Designing a minibinder against a DUF1090 domain-containing protein

The target is a DUF1090 domain-containing protein from Alphaproteobacteria.

Target sequence: MKMLFQTASVAAFCSLALSSITHAQSADYIAKRLTQIDANIAKFEMKMDEAGCASAEAADLIAMCERLAGRISAHTARKASYEAGVPADYSNKKVKRLNRELTKLEQKIEMLKEKLAALDTDDAEYEEMRAKFERKIAYREAKAERIRENLSSIMAERPTAE

Starting minibinder: DEEEEDDLEDALLEIQHEHPAVFSAAALGDVDVLRTPEGRAKAARYRELAEKLGIDPAEELEAWLPGDFDVRDMPSSEVADIFLGEDDELLLV

Predicted starting complex, target first:
């Protein structure tokens, strides 16, 4: 009786702890985003004050002030989105876009490697062309690796939605 | 046409890799952190390349930064610190 009750309590506690951990990660993620948004809004409002945007007349200053206001508006809209609980939908769109870009990069890298392998080693310009293609490949491989790292980070931070 | 687009993309990728401070400033629209005329001109060049290629600079920067966030939610200096090395901070000051 005692051991069965204690075993049942431990199992329930573990289930609640797992649910609580998943919920806390989701809440912590949203809180982090809201804190970043509020800091950005405060920063841009301070920059607008310091620049004198309320009385701006110079074209360059007006343009800067319009950019600052646009950044505040975008952050305000994103804040409302996070408060409404839409970050998972945003994550899915970002993941789909990054996967599509990664596929395009991998296809381009493969094509560049084929062009590199097809270079005539007897050509007077071989070494210059080889270096050119190697640089094209290196830049695209670096971007692809960044995208893979970001996809991995997103999956590690994503709350378990179902 | 395809060759011209490849050359534009190469130039864009070169800025991203060799001048990440310029890339970050251009993508966030915060070019005032670039203290030199050369840095600011390079940021303008990056935005021109992105426009010709139909690329959103903010989305490009998101691809370079870890995590599930919109870079517009972060201060530019924090994005620079996460992404950029010490040498590139000379262009941000």
């Amino acid at each position: 009786m005692k051991m069965l009750f204690q075993t049942a309590s431990v199992a329930a506690f573990c289930s609640l702890a797992l649910s609580s951990i998943t919920h806390a990660q989701s809440a912590d993620y949203i809180a982090k985003r809201l804190t970043q948004i509020d800091a950005n809004i405060a920063k841009f409002e301070m920059k607008m004050d310091e620049a004198g945007c309320a009385s701006a007349e110079a074209a360059d200053l007006i343009a800067m002030c319009e950019r600052l206001a646009g950044r505040i508006s975008a952050h305000t809209a994103r804040k409302a989105s996070y408060e409404a609980g839409v970050p998972a939908d945003y994550s899915n769109k970002k993941v789909k876009r990054l996967n599509r870009e990664l596929t395009k990069l991998e296809q381009k890298i493969e094509m560049l490697k084929e062009k590199l392998a097809a270079l005539d080693t007897d050509d007077a310009e071989y070494e210059e062309m080889r270096a050119k293609f190697e640089r094209k490949i290196a830049y695209r491989e670096a971007k692809a690796e960044r995208i893979r790292e970001n996809l991995s980070s997103i999956m590690a931070e994503r709350p378990t939605a179902e | 046409d395809e060759e011209e687009e490849d050359d534009l993309e190469d130039a864009l990728l070169e800025i991203q890799h060799e001048h990440p401070a310029v890339f970050s400033a251009a993508a966030l629209g915060d070019v005032d952190v670039l203290r030199t005329p050369e840095g600011r001109a390079k940021a303008a060049r990056y935005r021109e390349l992105a426009e010709k290629l139909g690329i959103d600079p903010a989305e490009e920067l998101e691809a370079w930064l870890p995590g599930d966030f919109d870079v517009r939610d972060m201060p530019s200096s924090e994005v620079a610190d996460i992404f950029l090395g010490e040498d590139d901070e000379l262009l941000l000051v």

Every structure and every effect on binding here is a computed prediction, presumably a reasonable guess, but never a measured result.

Changing the binder's F69 to leucine, F69L, leaves the predicted complex about as strong as before. This loop residue lies against the target's R33 and makes a backbone hydrogen bond to the target's K94. Leucine gives up both and touches the target's Y29 instead, apparently an even trade. The starting design remains the running best.

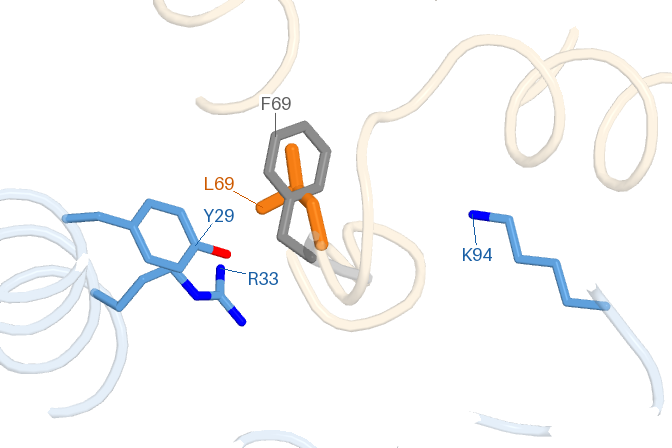
F69L near the target's Y29, R33 and K94, with the old side chain gray, the new one orange and target residues blue. Only one of the repeated predictions is pictured each time, with dashes for its possible hydrogen bonds; the discussion ignores those that don't recur across predictions.

The E14F, A63L mutant is predicted to engage the target more strongly than the running best. In the binder's first helix, phenylalanine takes over the glutamate's contact with the target's Y139, offering a ring to an aromatic neighbor. In the fourth helix, A63 makes only a backbone hydrogen bond to the target's N150. Leucine keeps it and also reaches the target's R97, L98 and E101, a leucine flanked by side chains whose carbon stems suit nonpolar contact. The binder's L65 also gains a backbone hydrogen bond to the target's K94, and its E60 no longer sits close to the like-charged E101. Either change could be responsible, and both are carried forward.

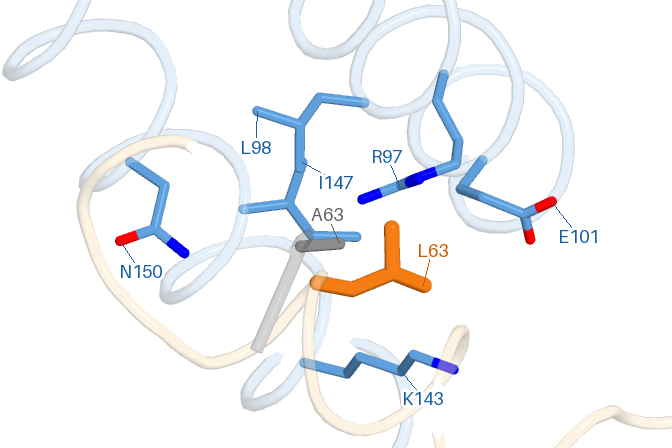
A63L among the target's R97, L98, E101, K143, I147 and N150.

If you make Q16I and L63D in this binder, predicted binding goes down sharply. Q16 only grazes the target's K143, and isoleucine finds no lasting contact. D63 forms salt bridges with the target's R97 and K143 and still touches L98, but the snug fit against R97 and E101 goes, as does the bond from the binder's L65 to K94. The new salt bridges may not repay the cost of putting a charge beside a leucine, though Q16I could contribute too.

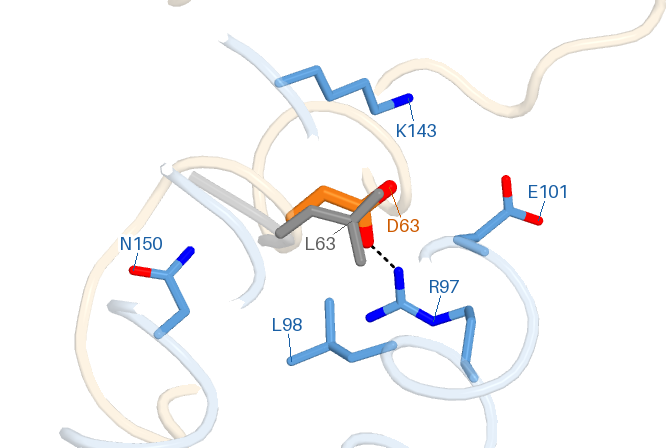
L63D with the target's R97, L98, E101, K143 and N150, the old binder overlaid on the new pose.

With Q16L and F69Y, the modelled affinity falls. L16 loses the glutamine's faint touch on the target's K143. In the running best, F69 rests against the target's Y29 and R33; tyrosine keeps these, adds Y82 and makes a backbone hydrogen bond to Y90. The binder shifts and picks up polar contacts elsewhere as well. These gains don't explain the decline, so we keep the running best.

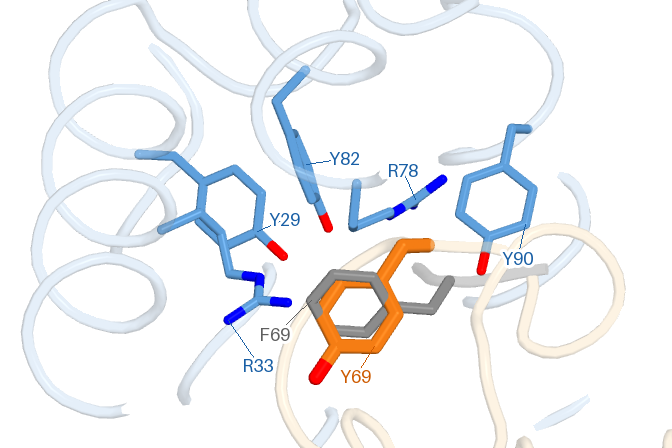
F69Y with the target's Y29, R33, R78, Y82 and Y90, the old binder overlaid on the new pose.

Carrying Q16D alone, the binder is expected to bind worse than the running best. An aspartate might seem a good match for the target's K143, but it makes no stable contact, and the binder's L65 again loses its bond to the target's K94. Since this change is isolated, position 16 appears to matter despite hardly reaching the target, perhaps through the binder's own structure.

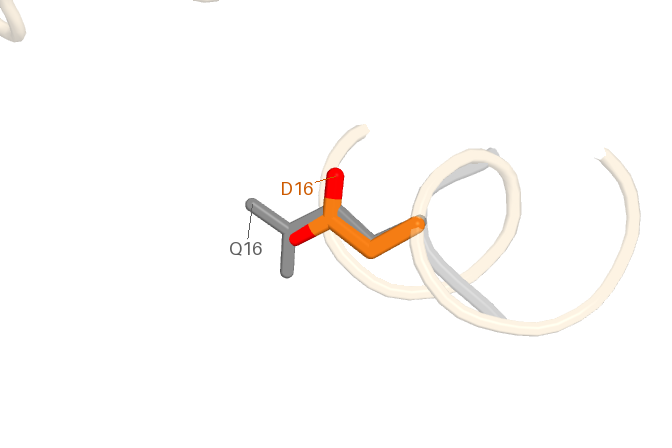
Q16D, the old binder overlaid on the new pose, with no target residue near enough to draw.

Owing to L63R and L65V, the predicted complex weakens. R63 still lies against the target's L98 and E101 and forms a salt bridge with E101, but loses contact with R97. In the following loop, V65 keeps the backbone hydrogen bond to the target's N150 and drops the one to K94. The binder's acidic N-terminus gains contacts, while its H17 leaves the target's Y139. A charge at 63 or a branched residue disturbing the loop could each account for the loss.

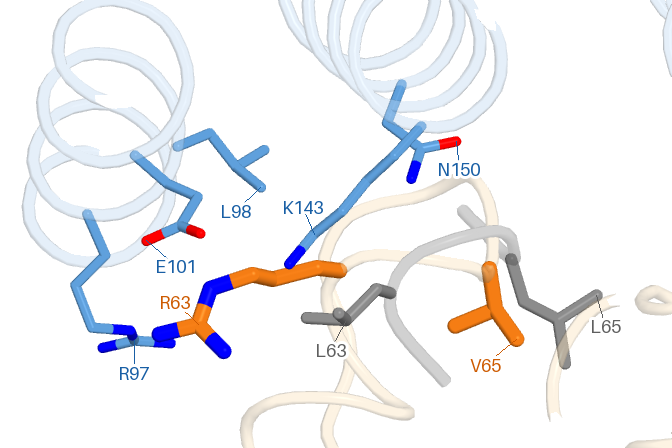
L63R and L65V with the target's R97, L98, E101, K143 and N150.

The E9K, L63E mutant is modelled to engage the target far less strongly than the running best. The binder's E9 has a salt bridge with the target's R140, and lysine replaces that attraction with a positive charge near K143. E63 pairs with the target's K143 and still touches L98, but sits close to the negative E101. Both changes thus bring like charges together, a likely cause of the drop. The binder also shifts, pulling its L13 off R140 and its H17 off Y139.

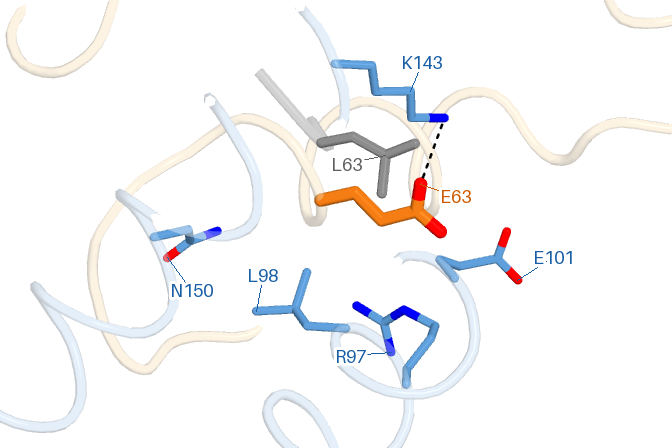
L63E with the target's R97, L98, E101, K143 and N150.

If you make E62T, predicted binding goes up. In the fourth helix, E62 has a backbone hydrogen bond to the target's K94 and a salt bridge with R97. Threonine keeps the hydrogen bond, gives up the salt bridge and nestles against K94 itself. An exposed ion pair competes with water, so close contact from a small side chain may be worth more here. The pose also adjusts: the binder's E2, D6 and E59 gain contacts with K108, R140 and R97 respectively, while its H17 leaves Y139 and its W64 stops resting on K143. E62T joins the running best.

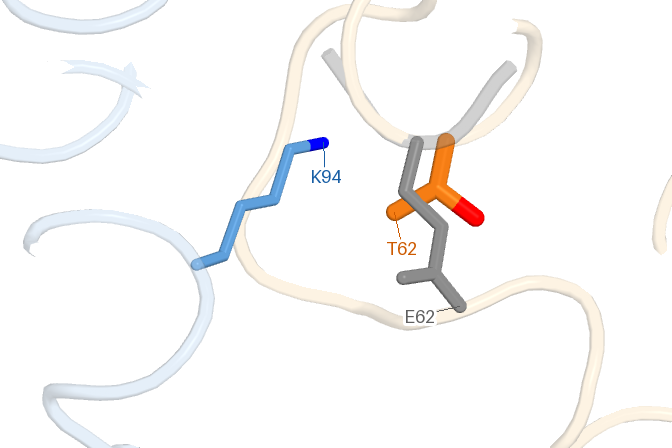
E62T beside the target's K94, the old binder overlaid on the new pose.

With D6S, E9G and L63D, the expected affinity falls steeply. The mutant has no reliably predicted placement on the target, so only the old contacts can guide us. The changes remove the acids that pair the binder's D6 with the target's K108 and its E9 with R140, along with the leucine that fits against R97, L98 and E101. Glycine also tends to destabilize a helix. The blame can't be divided among them.

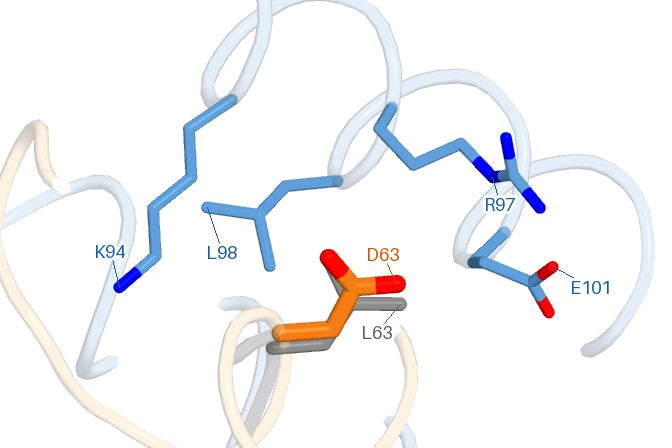
L63D with the target's K94, R97, L98 and E101, the mutant overlaid on the earlier design's pose.

Carrying E9K, D68S and D87E, the binder is predicted to bind worse than the running best. K9 again trades the salt bridge with the target's R140 for an unfavorable approach to K143. In the loop, D68 touches the target's I154 and pairs with R158, whereas serine touches S91 and hydrogen-bonds to E157. E87 loses the aspartate's salt bridge with the target's K47. The binder shifts, and its L63 slips off E101. Every change removes an acid-base pairing, which plausibly adds up on such a basic surface.

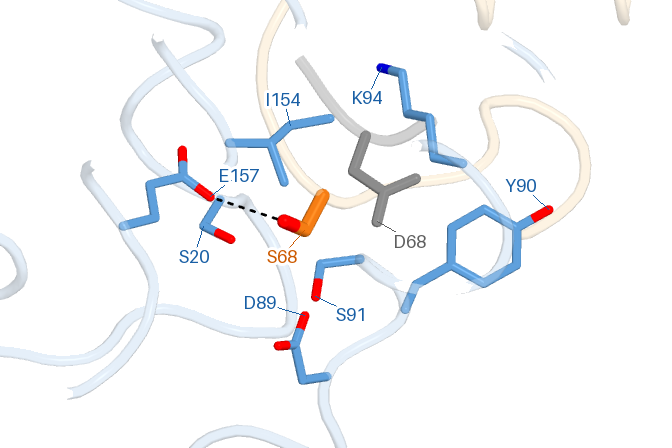
D68S with the target's S20, D89, Y90, S91, K94, I154 and E157.

Owing to H17L, R72Q and S76D, the modelled complex strengthens. In the running best, H17 touches only the target's A142. Leucine reaches both A142 and Y139, a sensible nonpolar match for a methyl group and a ring. Positions 72 and 76 make no lasting contact before or after, though the changes make the binder more negative, which may suit the target. In the shifted pose, the binder's L13 and W64 settle against the target's K143 and its F69 makes a backbone hydrogen bond to K94, while its E59 loses a salt bridge with R97. H17L is the most visible explanation but isn't isolated, and all three changes are carried forward.

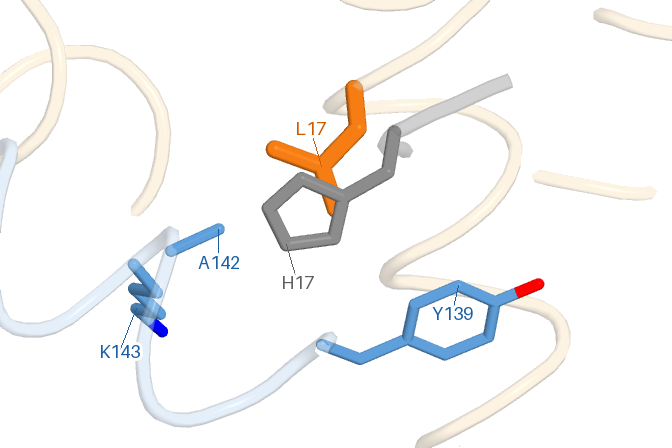
H17L with the target's Y139, A142 and K143.

The L13V, D73E mutant is predicted to engage the target less strongly than the running best. In the first helix, L13 spans the target's Y139, R140 and K143, while the shorter valine reaches only Y139. Position 73 goes from no stable contact to just brushing the target's R78. The binder moves and its F69 meets R33, but that apparently doesn't offset the thinner contact at 13.

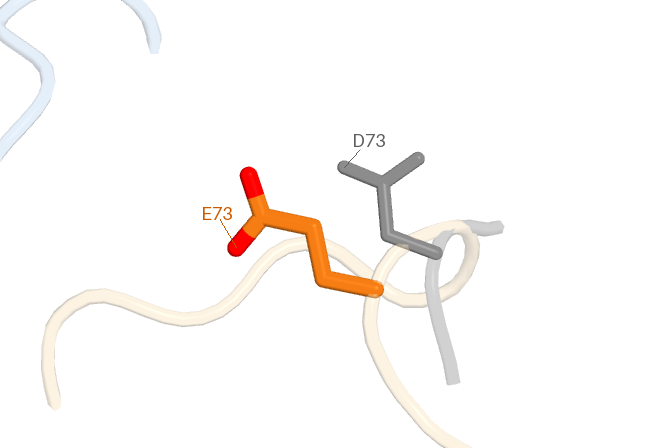
D73E, the old binder overlaid on the new pose, with no target residue near enough to draw.

If you make L13E and P66A, expected binding goes down by a wide margin. No trustworthy arrangement of the complex emerges. Glutamate might look attractive beside the target's R140 and K143, but it replaces a leucine that fits against those residues and Y139. P66 only skims the target's K94 and N150, yet its rigidity may shape the loop that bonds to them. Either loss could matter.

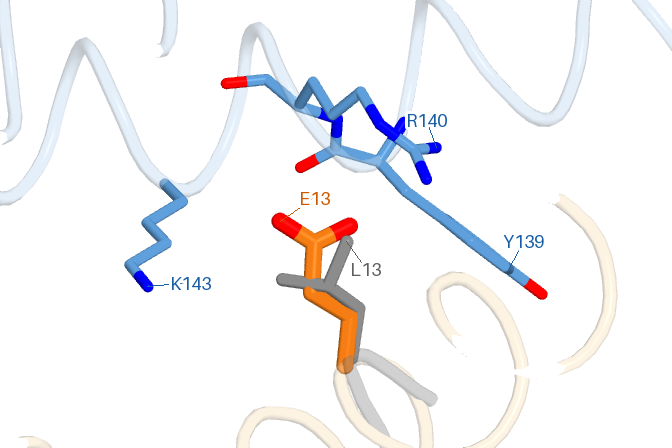
L13E with the target's Y139, R140 and K143, the mutant overlaid on the earlier design's pose.

With L13V, F69L and D73E, the computed affinity falls sharply. V13 touches the target's Y139 and K143 but misses R140. L69 keeps the backbone hydrogen bond to K94, and E73 now lies against the target's R78 and Y90, forming a salt bridge with R78. The pose shifts, and the binder's W64 loses its backbone bond to N150. This is the earlier L13V, D73E pair plus F69L, so a change that looked neutral in the starting design seems costly in this setting.

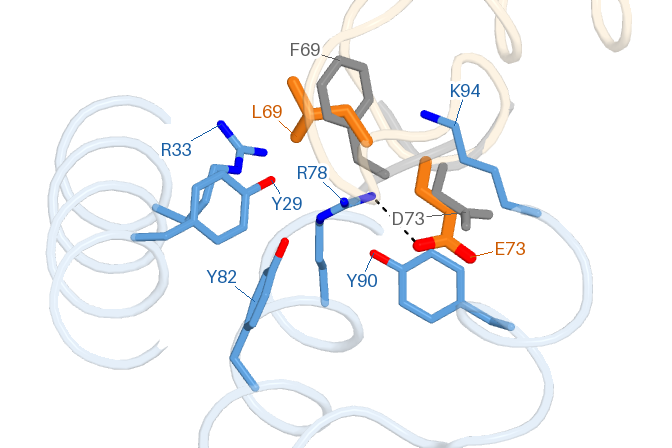
D73E and F69L with the target's Y29, R33, R78, Y82, Y90 and K94, the old binder overlaid on the new pose.

Carrying only L13V, the binder is predicted to bind worse than the running best. Valine holds on to the target's Y139 and K143 but loses R140, and the pose shifts even as the binder's E59 regains its salt bridge with R97. This isolates position 13: leucine's extra reach, and perhaps its greater comfort in a helix, appear to count.

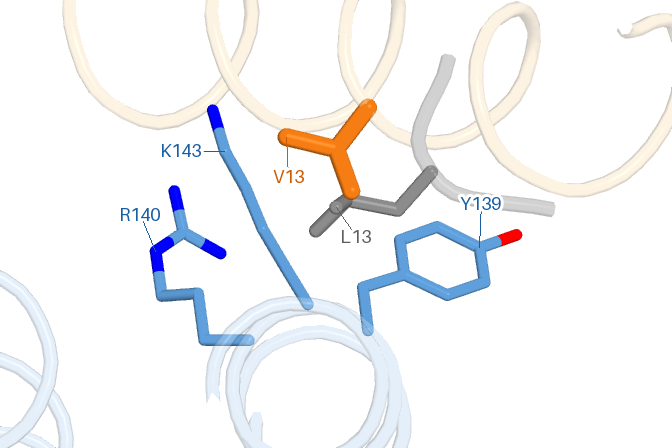
L13V with the target's Y139, R140 and K143.

After V93H, the predicted complex stays about as strong as before. Neither residue at the binder's C-terminus makes a lasting contact with the target, which fits the lack of effect. The change isn't kept.

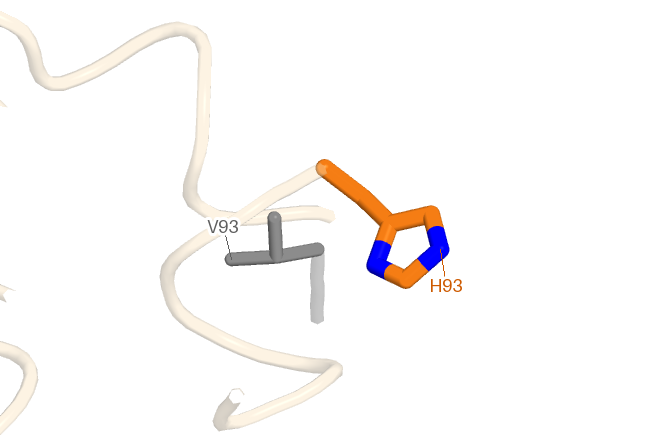
V93H, the old binder overlaid on the new pose, with no target residue near enough to draw.

The best design overall carries E14F, H17L, E62T, A63L, R72Q and S76D. It is predicted to bind far better than the start, and its interface is modelled with confidence.

Final sequence: DEEEEDDLEDALLFIQLEHPAVFSAAALGDVDVLRTPEGRAKAARYRELAEKLGIDPAEELTLWLPGDFDVQDMPDSEVADIFLGEDDELLLV

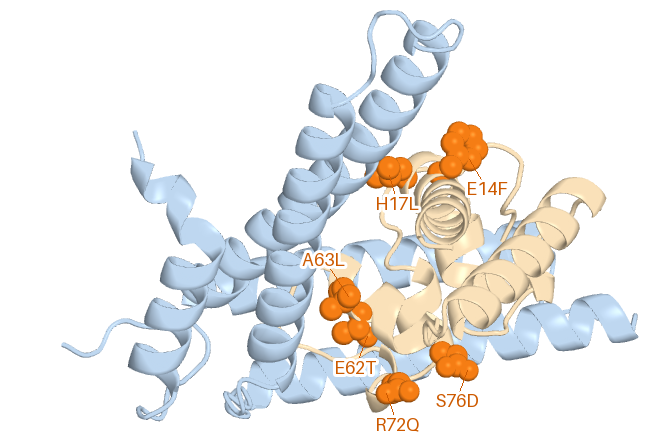
The final complex, with the target pale blue, the binder pale orange and side chains that differ from the start as orange spheres.

For this target, the predictions favor an acidic binder with well-placed nonpolar side chains. In the binder's first helix, E2, D6, D7, E9 and D10 pair with the target's K108, K136 and R140, while L13, F14 and L17 gather around its Y139. Leucine at 13 has the most direct support of these, since valine alone lowers predicted binding.

Further along the binder, the predictions favor a small threonine at 62 against the target's K94, leucine at 63 against R97, L98 and E101, and the retained W64 against K143 and R146. The backbone from 62 to 69 hydrogen-bonds to the target's K94, R146 and N150, so its shape is worth preserving. The binder's acidic E60, D68 and E78 meet the target's K143, R158 and R33 respectively.

The predictions argue against shortening L13 or swapping Q16 for aspartate. Mutants with a charge at 13 or 63, a lysine at 9 or a nonpolar residue at 16 also all fare worse, though always alongside other changes. An added salt bridge is no guarantee of better predicted binding here, especially when it costs a close nonpolar fit.